User: The target is the response regulator receiver modulated diguanylate phosphodiesterase from Ferrimonas balearica.

Target sequence: MSDAASHHIVIVNDDPFQQSVLVNRLQRLGQFHCSAVSGIQSLFSTRYSLPLVVIIDVELGHFGNGYEHCQQLAELPGLCGVVIYSACSDDIAHSVHNLFQSSGIRNVCNLSKSLPLHHLLERINAFTTRQQGPKKVDASVPYPDFHQHITLAFYQPQYSTDDRVTSFEVLARFKGPHGQILMPNQVIPQLIANGEITAFTYRFIGQTLEEVNRHTRSQPRLSFNIDYRSLEDAHFASRVIQIIKQQGYPCGRITLEVTETGFSRDNITYQNLIGFRLAGISISIDDFDLSQATVDEFLEFPFNEVKFDKSMLKRANEENKVRQLILRFCQTCQSLGTRVVFEGIEQEQDKLTAISLGANRLQGYWYQPPIPVNQAIKFFNVE

Starting minibinder: MAEKVKRVKARLVELRRRYEENLDDEALAKKLALQIKLAETQKEFWEIDLAKEIRRANGLPPN

The predicted pose of the binder on its target:
């Protein structure tokens, strides 16, 4: 059986003295391939040939927001597990633990610095036994330089059940000088890691509304995706509302989409969401999956819209009892005034299933993929 | 999954109490009844997944 000696153990700590102390202590416990880096960012520039264990040995409140790197860390090739090794309170460590797990890292454990260090090895050895195949590791996580890329808005129409365009989801694209397109999943993680996601969101909304106003007077209904980390900024709602109003766009024509995962119900997040609703902006909960989501968010905040992904359609087709429950859930949402959207419609059967489940709007490649403004114009002027 | 079911059951107790306390307010009572139905549906959904989880742990097929 592999033990900790068959791993590369990397300690993240911004204090060189503490780095050397912990490395030395680990090396005294056994023969490990052990190193230290000053910050999580350094992990992404290195390739690892052995299963990797990352020890987060920082004061989490001062080393920036560890959660800013959680998605990047979850996608790191060869990652076996994460150990949160700190003197901070159990509450803070538990919150960070939950954040890593919600980002897709299966093996996460907390270890207090007050405990003997051999407990670390026991935790690492448990990781090795359970983590023989990466769950969803992509071949590489290169973060291409997008400095020369232009941000574009693409528009994906959403349709009523009688095939009329009702609204558009706005999606970012990043076009290079030779016409290369980077997708959001290639750029957004860098923006998050660099603390730039909120500023990007402000610029993208403003740019998009200005573009739409140049091409039509119809002021179509638009949905924008927002990252939950932006909702933790006390000024977020007021700044977004200001941008919308500066463009002369009605707030009632704007929907903001937030994902259920990672969403926190702290006071600042709640204040921002309420602020949007008071301004007339609609709030949509995106990527809703009944197996993962909790109804508590629904009960405590009056979302205007719920968007189901294609996995719910798949289960509905495979399990009749689940189908009946999804239908009951959707009908109840509609009775509460919550609009039901099914996304990921890729074939006619998906459309028919979604309609049978009570969909109000539908979206997917069956109808129309996301398109640039010059192609979207024909949909903007439909009255 | 067992923990999710326990949590939604506790939420249902709370919602039902609020419903009974607000029967005089027709609009609020109607809203609470719909919220109860959402929570009941969630509970039933998770109970299906919990039963599958238990059967798999016992080496049985999911149905």
């Amino acid at each position: 059986m592999s033990d900790a000696a068959s791993h590369h153990i990397v300690i993240v700590n911004d204090d060189p003295f503490q780095q050397s102390v912990l490395v030395n202590r680990l090396q005294r416990l056994g023969q490990f391939h052990c190193s230290a880096v000053s910050g999580i960012q350094s992990l992404f520039s290195t390739r690892y040939s052995l299963p990797l264990v990352v020890i987060i040995d920082v004061e989490l409140g001062h080393f920036g927001n560890g959660y800013e790197h959680c998605q990047q860390l979850a996608e790191l090739p060869g990652l076996c597990g994460v150990v949160i090794y700190s003197a901070c309170s159990d509450d803070i460590a538990h919150s960070v633990h939950n954040l890593f797990q919600s980002s897709g890292i299966r093996n996460v454990c907390n270890l207090s610095k007050s405990l003997p260090l051999h407990h670390l090895l026991e935790r690492i050895n448990a990781f090795t036994t359970r983590q023989q195949g990466p769950k969803k590791v992509d071949a590489s996580v290169p973060y291409p330089d997008f400095h020369q890329h232009i941000t574009l808005a693409f528009y994906q129409p959403q349709y009523s059940t009688d095939d009329r365009v009702t609204s558009f989801e706005v999606l970012a694209r990043f076009k290079g000088p030779h016409g290369q397109i980077l997708m959001p999943n290639q750029v957004i993680p860098q923006l998050i890691a660099n603390g730039e996601i909120t500023a990007f969101t402000y610029r993208f909304i403003g740019q998009t509304l200005e573009e739409v106003n140049r091409h039509t007077r119809s002021q179509p209904r638009l949905s924008f995706n927002i990252d939950y980390r932006s909702l933790e900024d006390a000024h977020f709602a007021s700044r977004v509302i200001q941008i919308i109003k500066q463009q002369g766009y009605p707030c009632g024509r704007i929907t903001l989409e937030v994902t259920e995962t990672g969403f926190s119900r702290d006071n600042i997040t709640y204040q921002n969401l309420i602020g949007f609703r008071l301004a007339g902006i609609s709030i949509s909960i995106d990527d809703f999956d009944l197996s993962q989501a909790t109804v508590d968010e629904f009960l405590e905040f009056p979302f205007n819209e719920v968007k189901f992904d294609k996995s719910m359609l798949k289960r509905a087709n495979e399990e009749n009892k689940v189908r009946q429950l999804i239908l009951r859930f959707c009908q109840t949402c509609q009775s509460l005034g919550t609009r039901v959207v099914f996304e990921g419609i890729e074939q006619e059967q998906d459309k028919l299933t979604a309609i049978s489940l009570g969909a109000n709007r539908l979206q997917g490649y069956w109808y129309q993929p996301p398109i640039p403004v010059n192609q979207a114009i024909k949909f903007f002027n439909v009255e | 999954m067992a923990e999710k079911v326990k949590r939604v059951k506790a939420r249902l107790v709370e919602l039902r109490r609020r419903y009974e306390e607000n029967l005089d307010d027709e609009a609020l009572a109607k809203k609470l009844a719909l919220q109860i139905k959402l929570a009941e549906t969630q509970k039933e959904f998770w109970e299906i997944d919990l039963a599958k989880e238990i059967r798999r742990a016992n080496g049985l097929p999911p149905n």

All structures and binding outcomes here are computer predictions, not measurements.

The first mutant carries E44→Y and W46→Y. Binder E44 touches target L325 and forms a salt bridge with R328, while W46 hydrogen-bonds to the target backbone at L290 and S291. What happens?

Advisor: Computed binding drops sharply, so the start remains the working design. No reliable pose emerges, but tyrosine lacks the charge needed to keep the salt bridge.

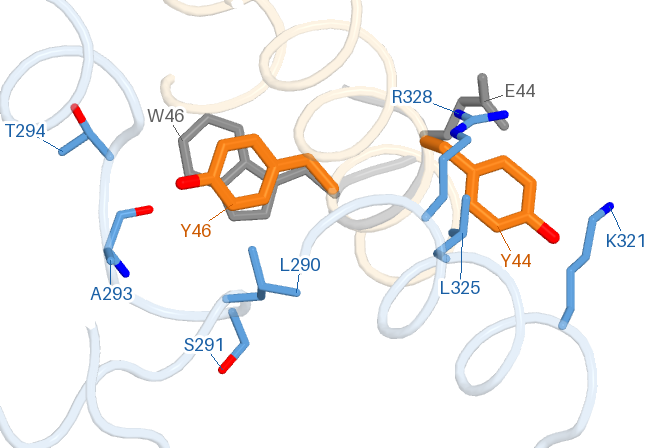
E44→Y and W46→Y are overlaid on the earlier pose, with old side chains gray, new ones orange and target residues, including L290, S291 and R328, blue. Dashes in these pictures mark polar contacts in a single prediction; the text goes by what most predictions agree on, which may be fewer bonds.

User: What about L34→K with F45→H? L34 rests on target T332, S335 and L336, and F45 on a patch including L290, M312, V322 and L325.

Advisor: This mutant is far inferior by the score and cannot be placed with confidence. Both patches are largely nonpolar, so they probably suit polar replacements poorly.

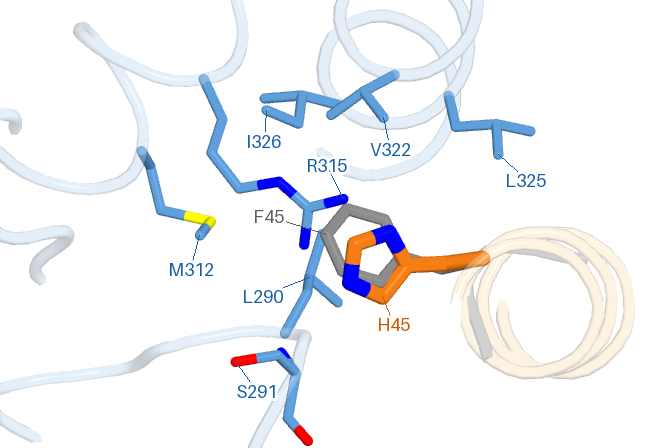
F45→H is overlaid on the earlier pose near target L290, M312, V322 and L325.

User: And K4→F with D49→K? K4 hydrogen-bonds to the backbone of target S291, and D49 pairs with target R315.

Advisor: The pair is predicted to diminish binding greatly. The pose is uncertain, but phenylalanine's side chain cannot donate that hydrogen bond, and lysine may repel R315.

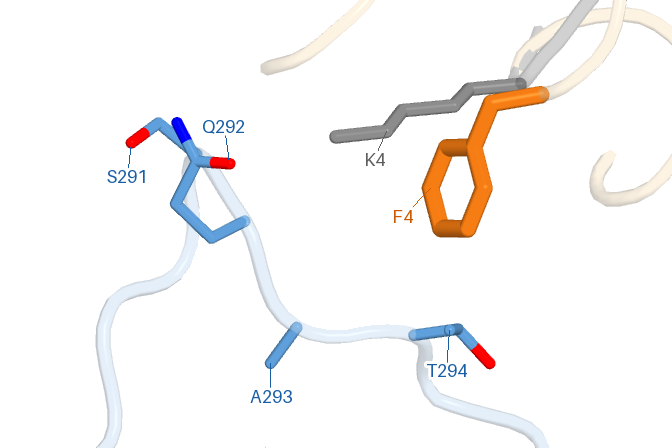
K4→F is overlaid on the earlier pose beside target S291, Q292 and A293.

User: How do K37→T and Q42→F fare? K37 lies against target R328 and T332, while Q42 hydrogen-bonds to the target backbone at L290 and V295.

Advisor: Computed binding goes up, and this becomes the working design. T37 keeps the same neighbors, while F42 nestles among target F288, L290, A293, F298 and F329. Filling this hydrophobic pocket plausibly outweighs the lost hydrogen bonds, though removing a positive charge beside R328 could also help.

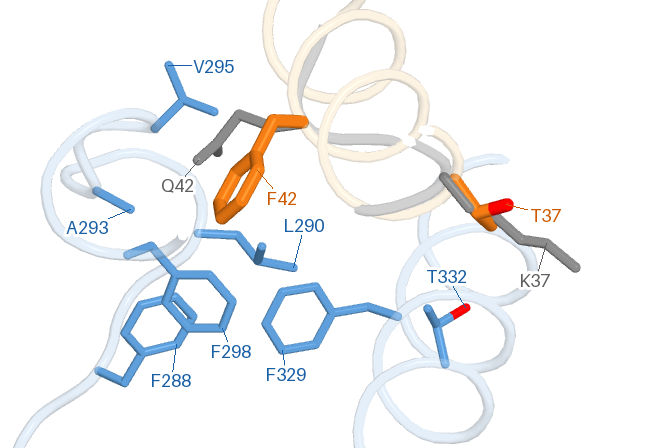
Q42→F and K37→T appear with target F288, L290, F298, F329 and T332.

User: What comes of F45→I with W46→F? F45 still occupies its largely nonpolar patch. W46 now touches target A293, T294 and V295 and hydrogen-bonds to the L290 backbone.

Advisor: This mutant outperforms the working design in silico and replaces it. I45 keeps target L290, S291, V322 and L325 but loses M312 and R315. F46 meets target S291 and V295, and binder D49 gains a hydrogen bond to S291. Smaller hydrophobic side chains may fit better here, though neither edit can be credited alone.

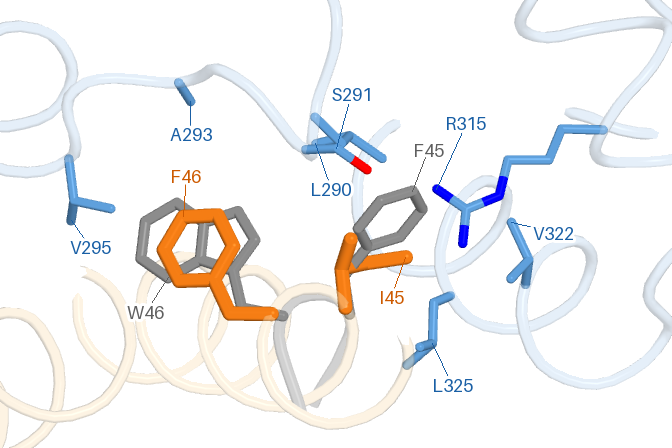
F45→I and W46→F appear with target L290, S291, V295, V322 and L325.

User: What about T41→F with E44→G? T41 touches target L325 and F329 and hydrogen-bonds to R328, the salt-bridge partner of binder E44.

Advisor: Computed binding falls steeply. F41 reaches target residues including F288, F308 and M312, but the binder shifts, and both polar links to R328 vanish. The extra burial apparently cannot compensate, and glycine may also loosen the helix.

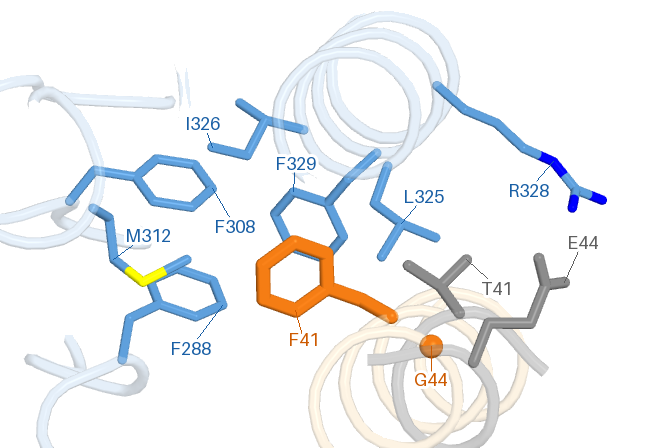
T41→F and E44→G appear with target F288, F308, M312 and R328.

User: And E40→D with K52→E? E40 only grazes target R328. K52 pairs with target E319 but sits near the positive R315.

Advisor: The mutant is inferior by the score. D40 remains marginal, and E52 finds no lasting partner. Losing the E319 salt bridge is the likeliest cost.

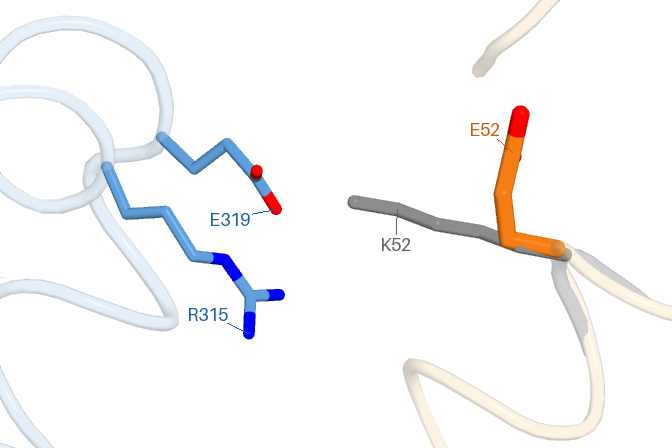
K52→E appears with target R315 and E319.

User: How about R11→H with E44→Q? In the working design, R11 forms a salt bridge with target D296, as E44 does with R328.

Advisor: It underperforms by a wide margin in silico. Each new residue hydrogen-bonds to the old partner, which suggests that neutral hydrogen bonds cannot replace charge pairing at one or both sites.

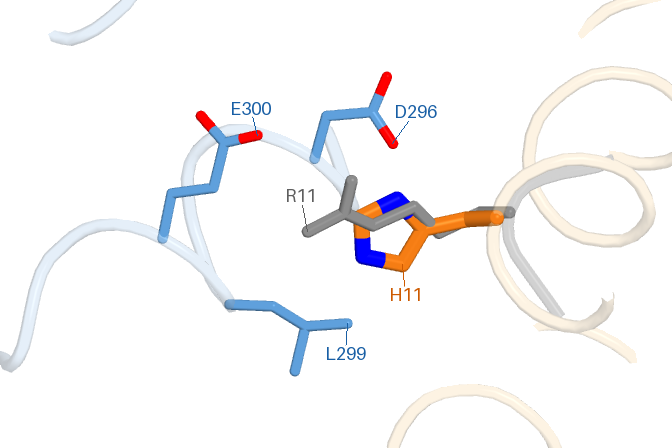
R11→H appears with target D296, L299 and E300.

User: What do R11→D and T41→Y do? R11 pairs with target D296, and T41 sits among target L325, R328 and F329.

Advisor: They are predicted to diminish binding severely, leaving no dependable pose. Aspartate probably repels D296, and tyrosine may be too bulky for threonine's place.

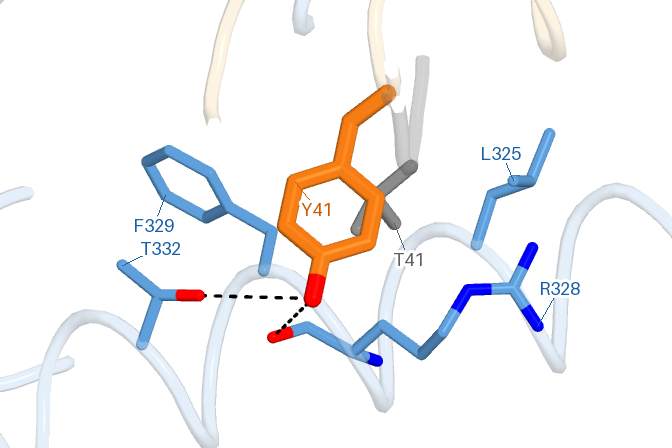
T41→Y appears with target L325, R328, F329 and T332.

User: And M1→F with E44→K? M1 just brushes target S291, while E44 pairs with target R328.

Advisor: The result is far inferior by the score. Its contacts are unresolved, but a positive charge facing R328 is a likelier culprit than the edit at the binder's tip.

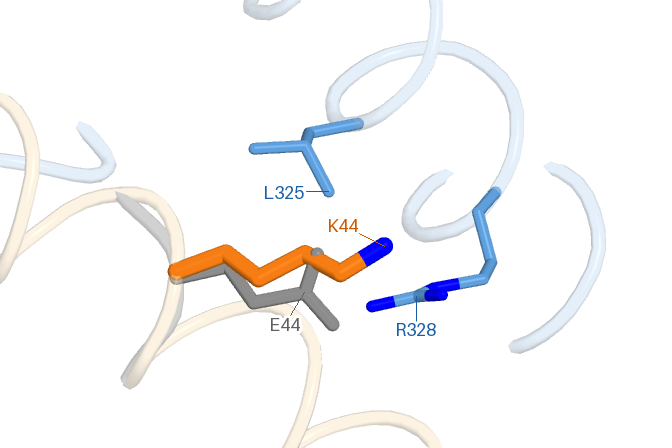
E44→K is overlaid on the earlier pose beside target L325 and R328.

User: What about T37→E with E44→P? T37 touches target R328 and T332, and E44 contacts target L325 and R328.

Advisor: Computed binding goes down sharply, with no trustworthy placement. Proline removes the charge at position 44 and probably distorts the helix. Adding glutamate at position 37 does not rescue the mutant.

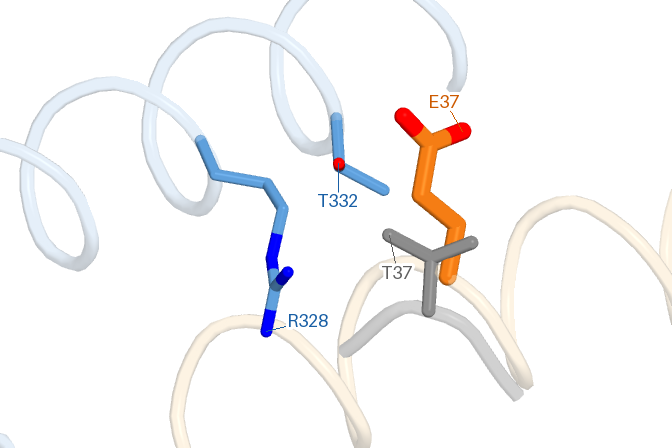
T37→E is overlaid on the earlier pose beside target R328 and T332.

User: How do L34→Q and L38→V compare? L34 touches target T332, S335 and L336, and L38 touches target L299, F329, T332 and L336.

Advisor: This mutant underperforms in silico. Q34 hydrogen-bonds to S335 but loses T332, while V38 picks up target F298 but loses F329 and L336. The leucines seem to cover this target helix better.

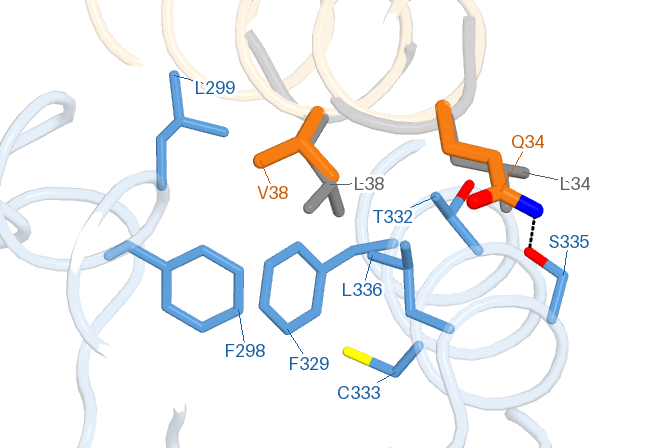
L34→Q and L38→V appear with target F298, F329, T332, S335 and L336.

User: And R11→Y with T41→S? R11 pairs with target D296, while T41 contacts target L325, R328 and F329.

Advisor: By the score, it is markedly inferior. Y11 lies against target D296 and L299 and hydrogen-bonds to E300, but forms no salt bridge. S41 keeps R328 and F329 yet loses L325. The missing charge, the missing methyl group or both may be responsible.

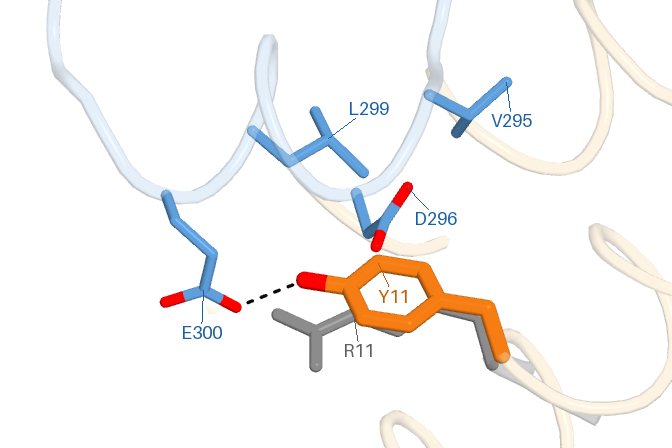
R11→Y appears with target D296, L299 and E300.

User: What about L34→F with Q35→I? L34 rests on target T332, S335 and L336. Q35 touches target L299 and hydrogen-bonds to its backbone.

Advisor: Computed binding plunges, and no clear pose remains to explain why. The ring may crowd leucine's site, and isoleucine's side chain cannot make the hydrogen bond.

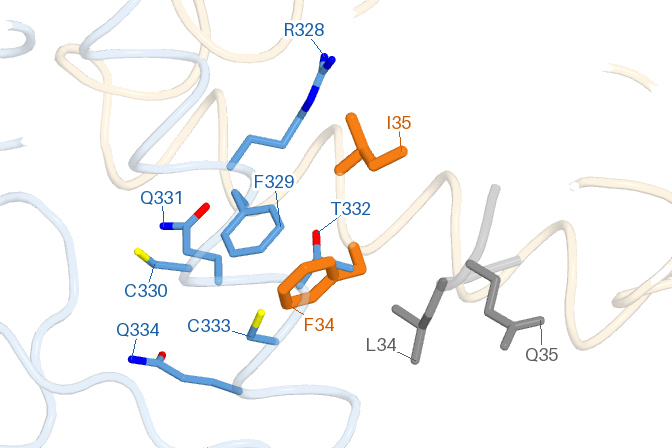
L34→F and Q35→I are overlaid on the earlier pose near target F329, T332 and C333.

User: And E44→S with F46→M? E44 contacts target L325 and R328, while F46 lies on target S291 and V295.

Advisor: It underperforms heavily in silico. S44 retains only L325, and M46 only S291. The lost salt bridge is again a suspect, although reduced packing on V295 may contribute.

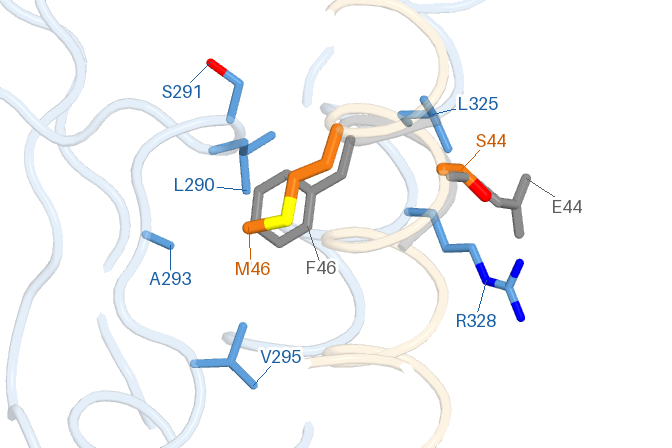
E44→S and F46→M appear with target S291, V295, L325 and R328.

User: Which design is best overall, and what does this target want?

Advisor: The working design carrying K37→T, Q42→F, F45→I and W46→F is best. It is far superior to the start by the score, and its interface is predicted with confidence.

Final sequence: MAEKVKRVKARLVELRRRYEENLDDEALAKKLALQITLAETFKEIFEIDLAKEIRRANGLPPN

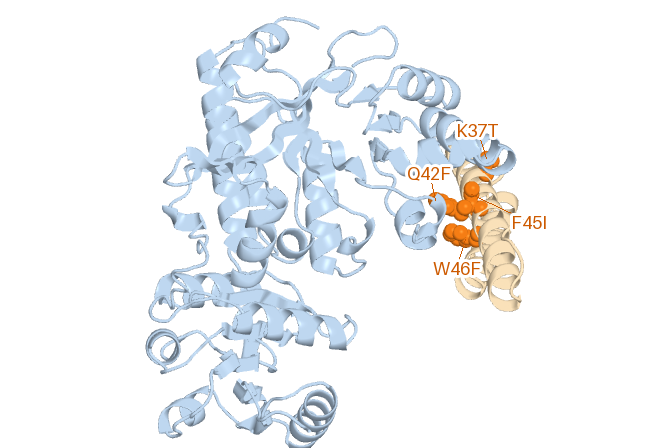
The final complex shows the target in pale blue and the binder in pale orange, with side chains changed from the start as orange spheres.

The predictions favor a closely fitted hydrophobic face on the binder's second helix: aromatic F42 in the pocket lined by target F288, F298 and F329, with I45 and F46 alongside and leucines at 34 and 38. Threonine is accepted at 37 and seems well sized at 41, where mutants with larger or smaller residues lose ground.

Around that face, they favor complementary charges: binder R7 and R11 with target D296, E44 with R328, D49 with R315, and K52 with E319. Binder K4 and Q35 add hydrogen bonds to the target backbone.

They disfavor neutralizing or reversing those charges, with the most repeated evidence at 11 and 44. They also argue against polar residues at 34 or 45, rings at 34 or 41, and glycine or proline within the helix. Because every mutant pairs two edits, these single-position preferences remain inferences.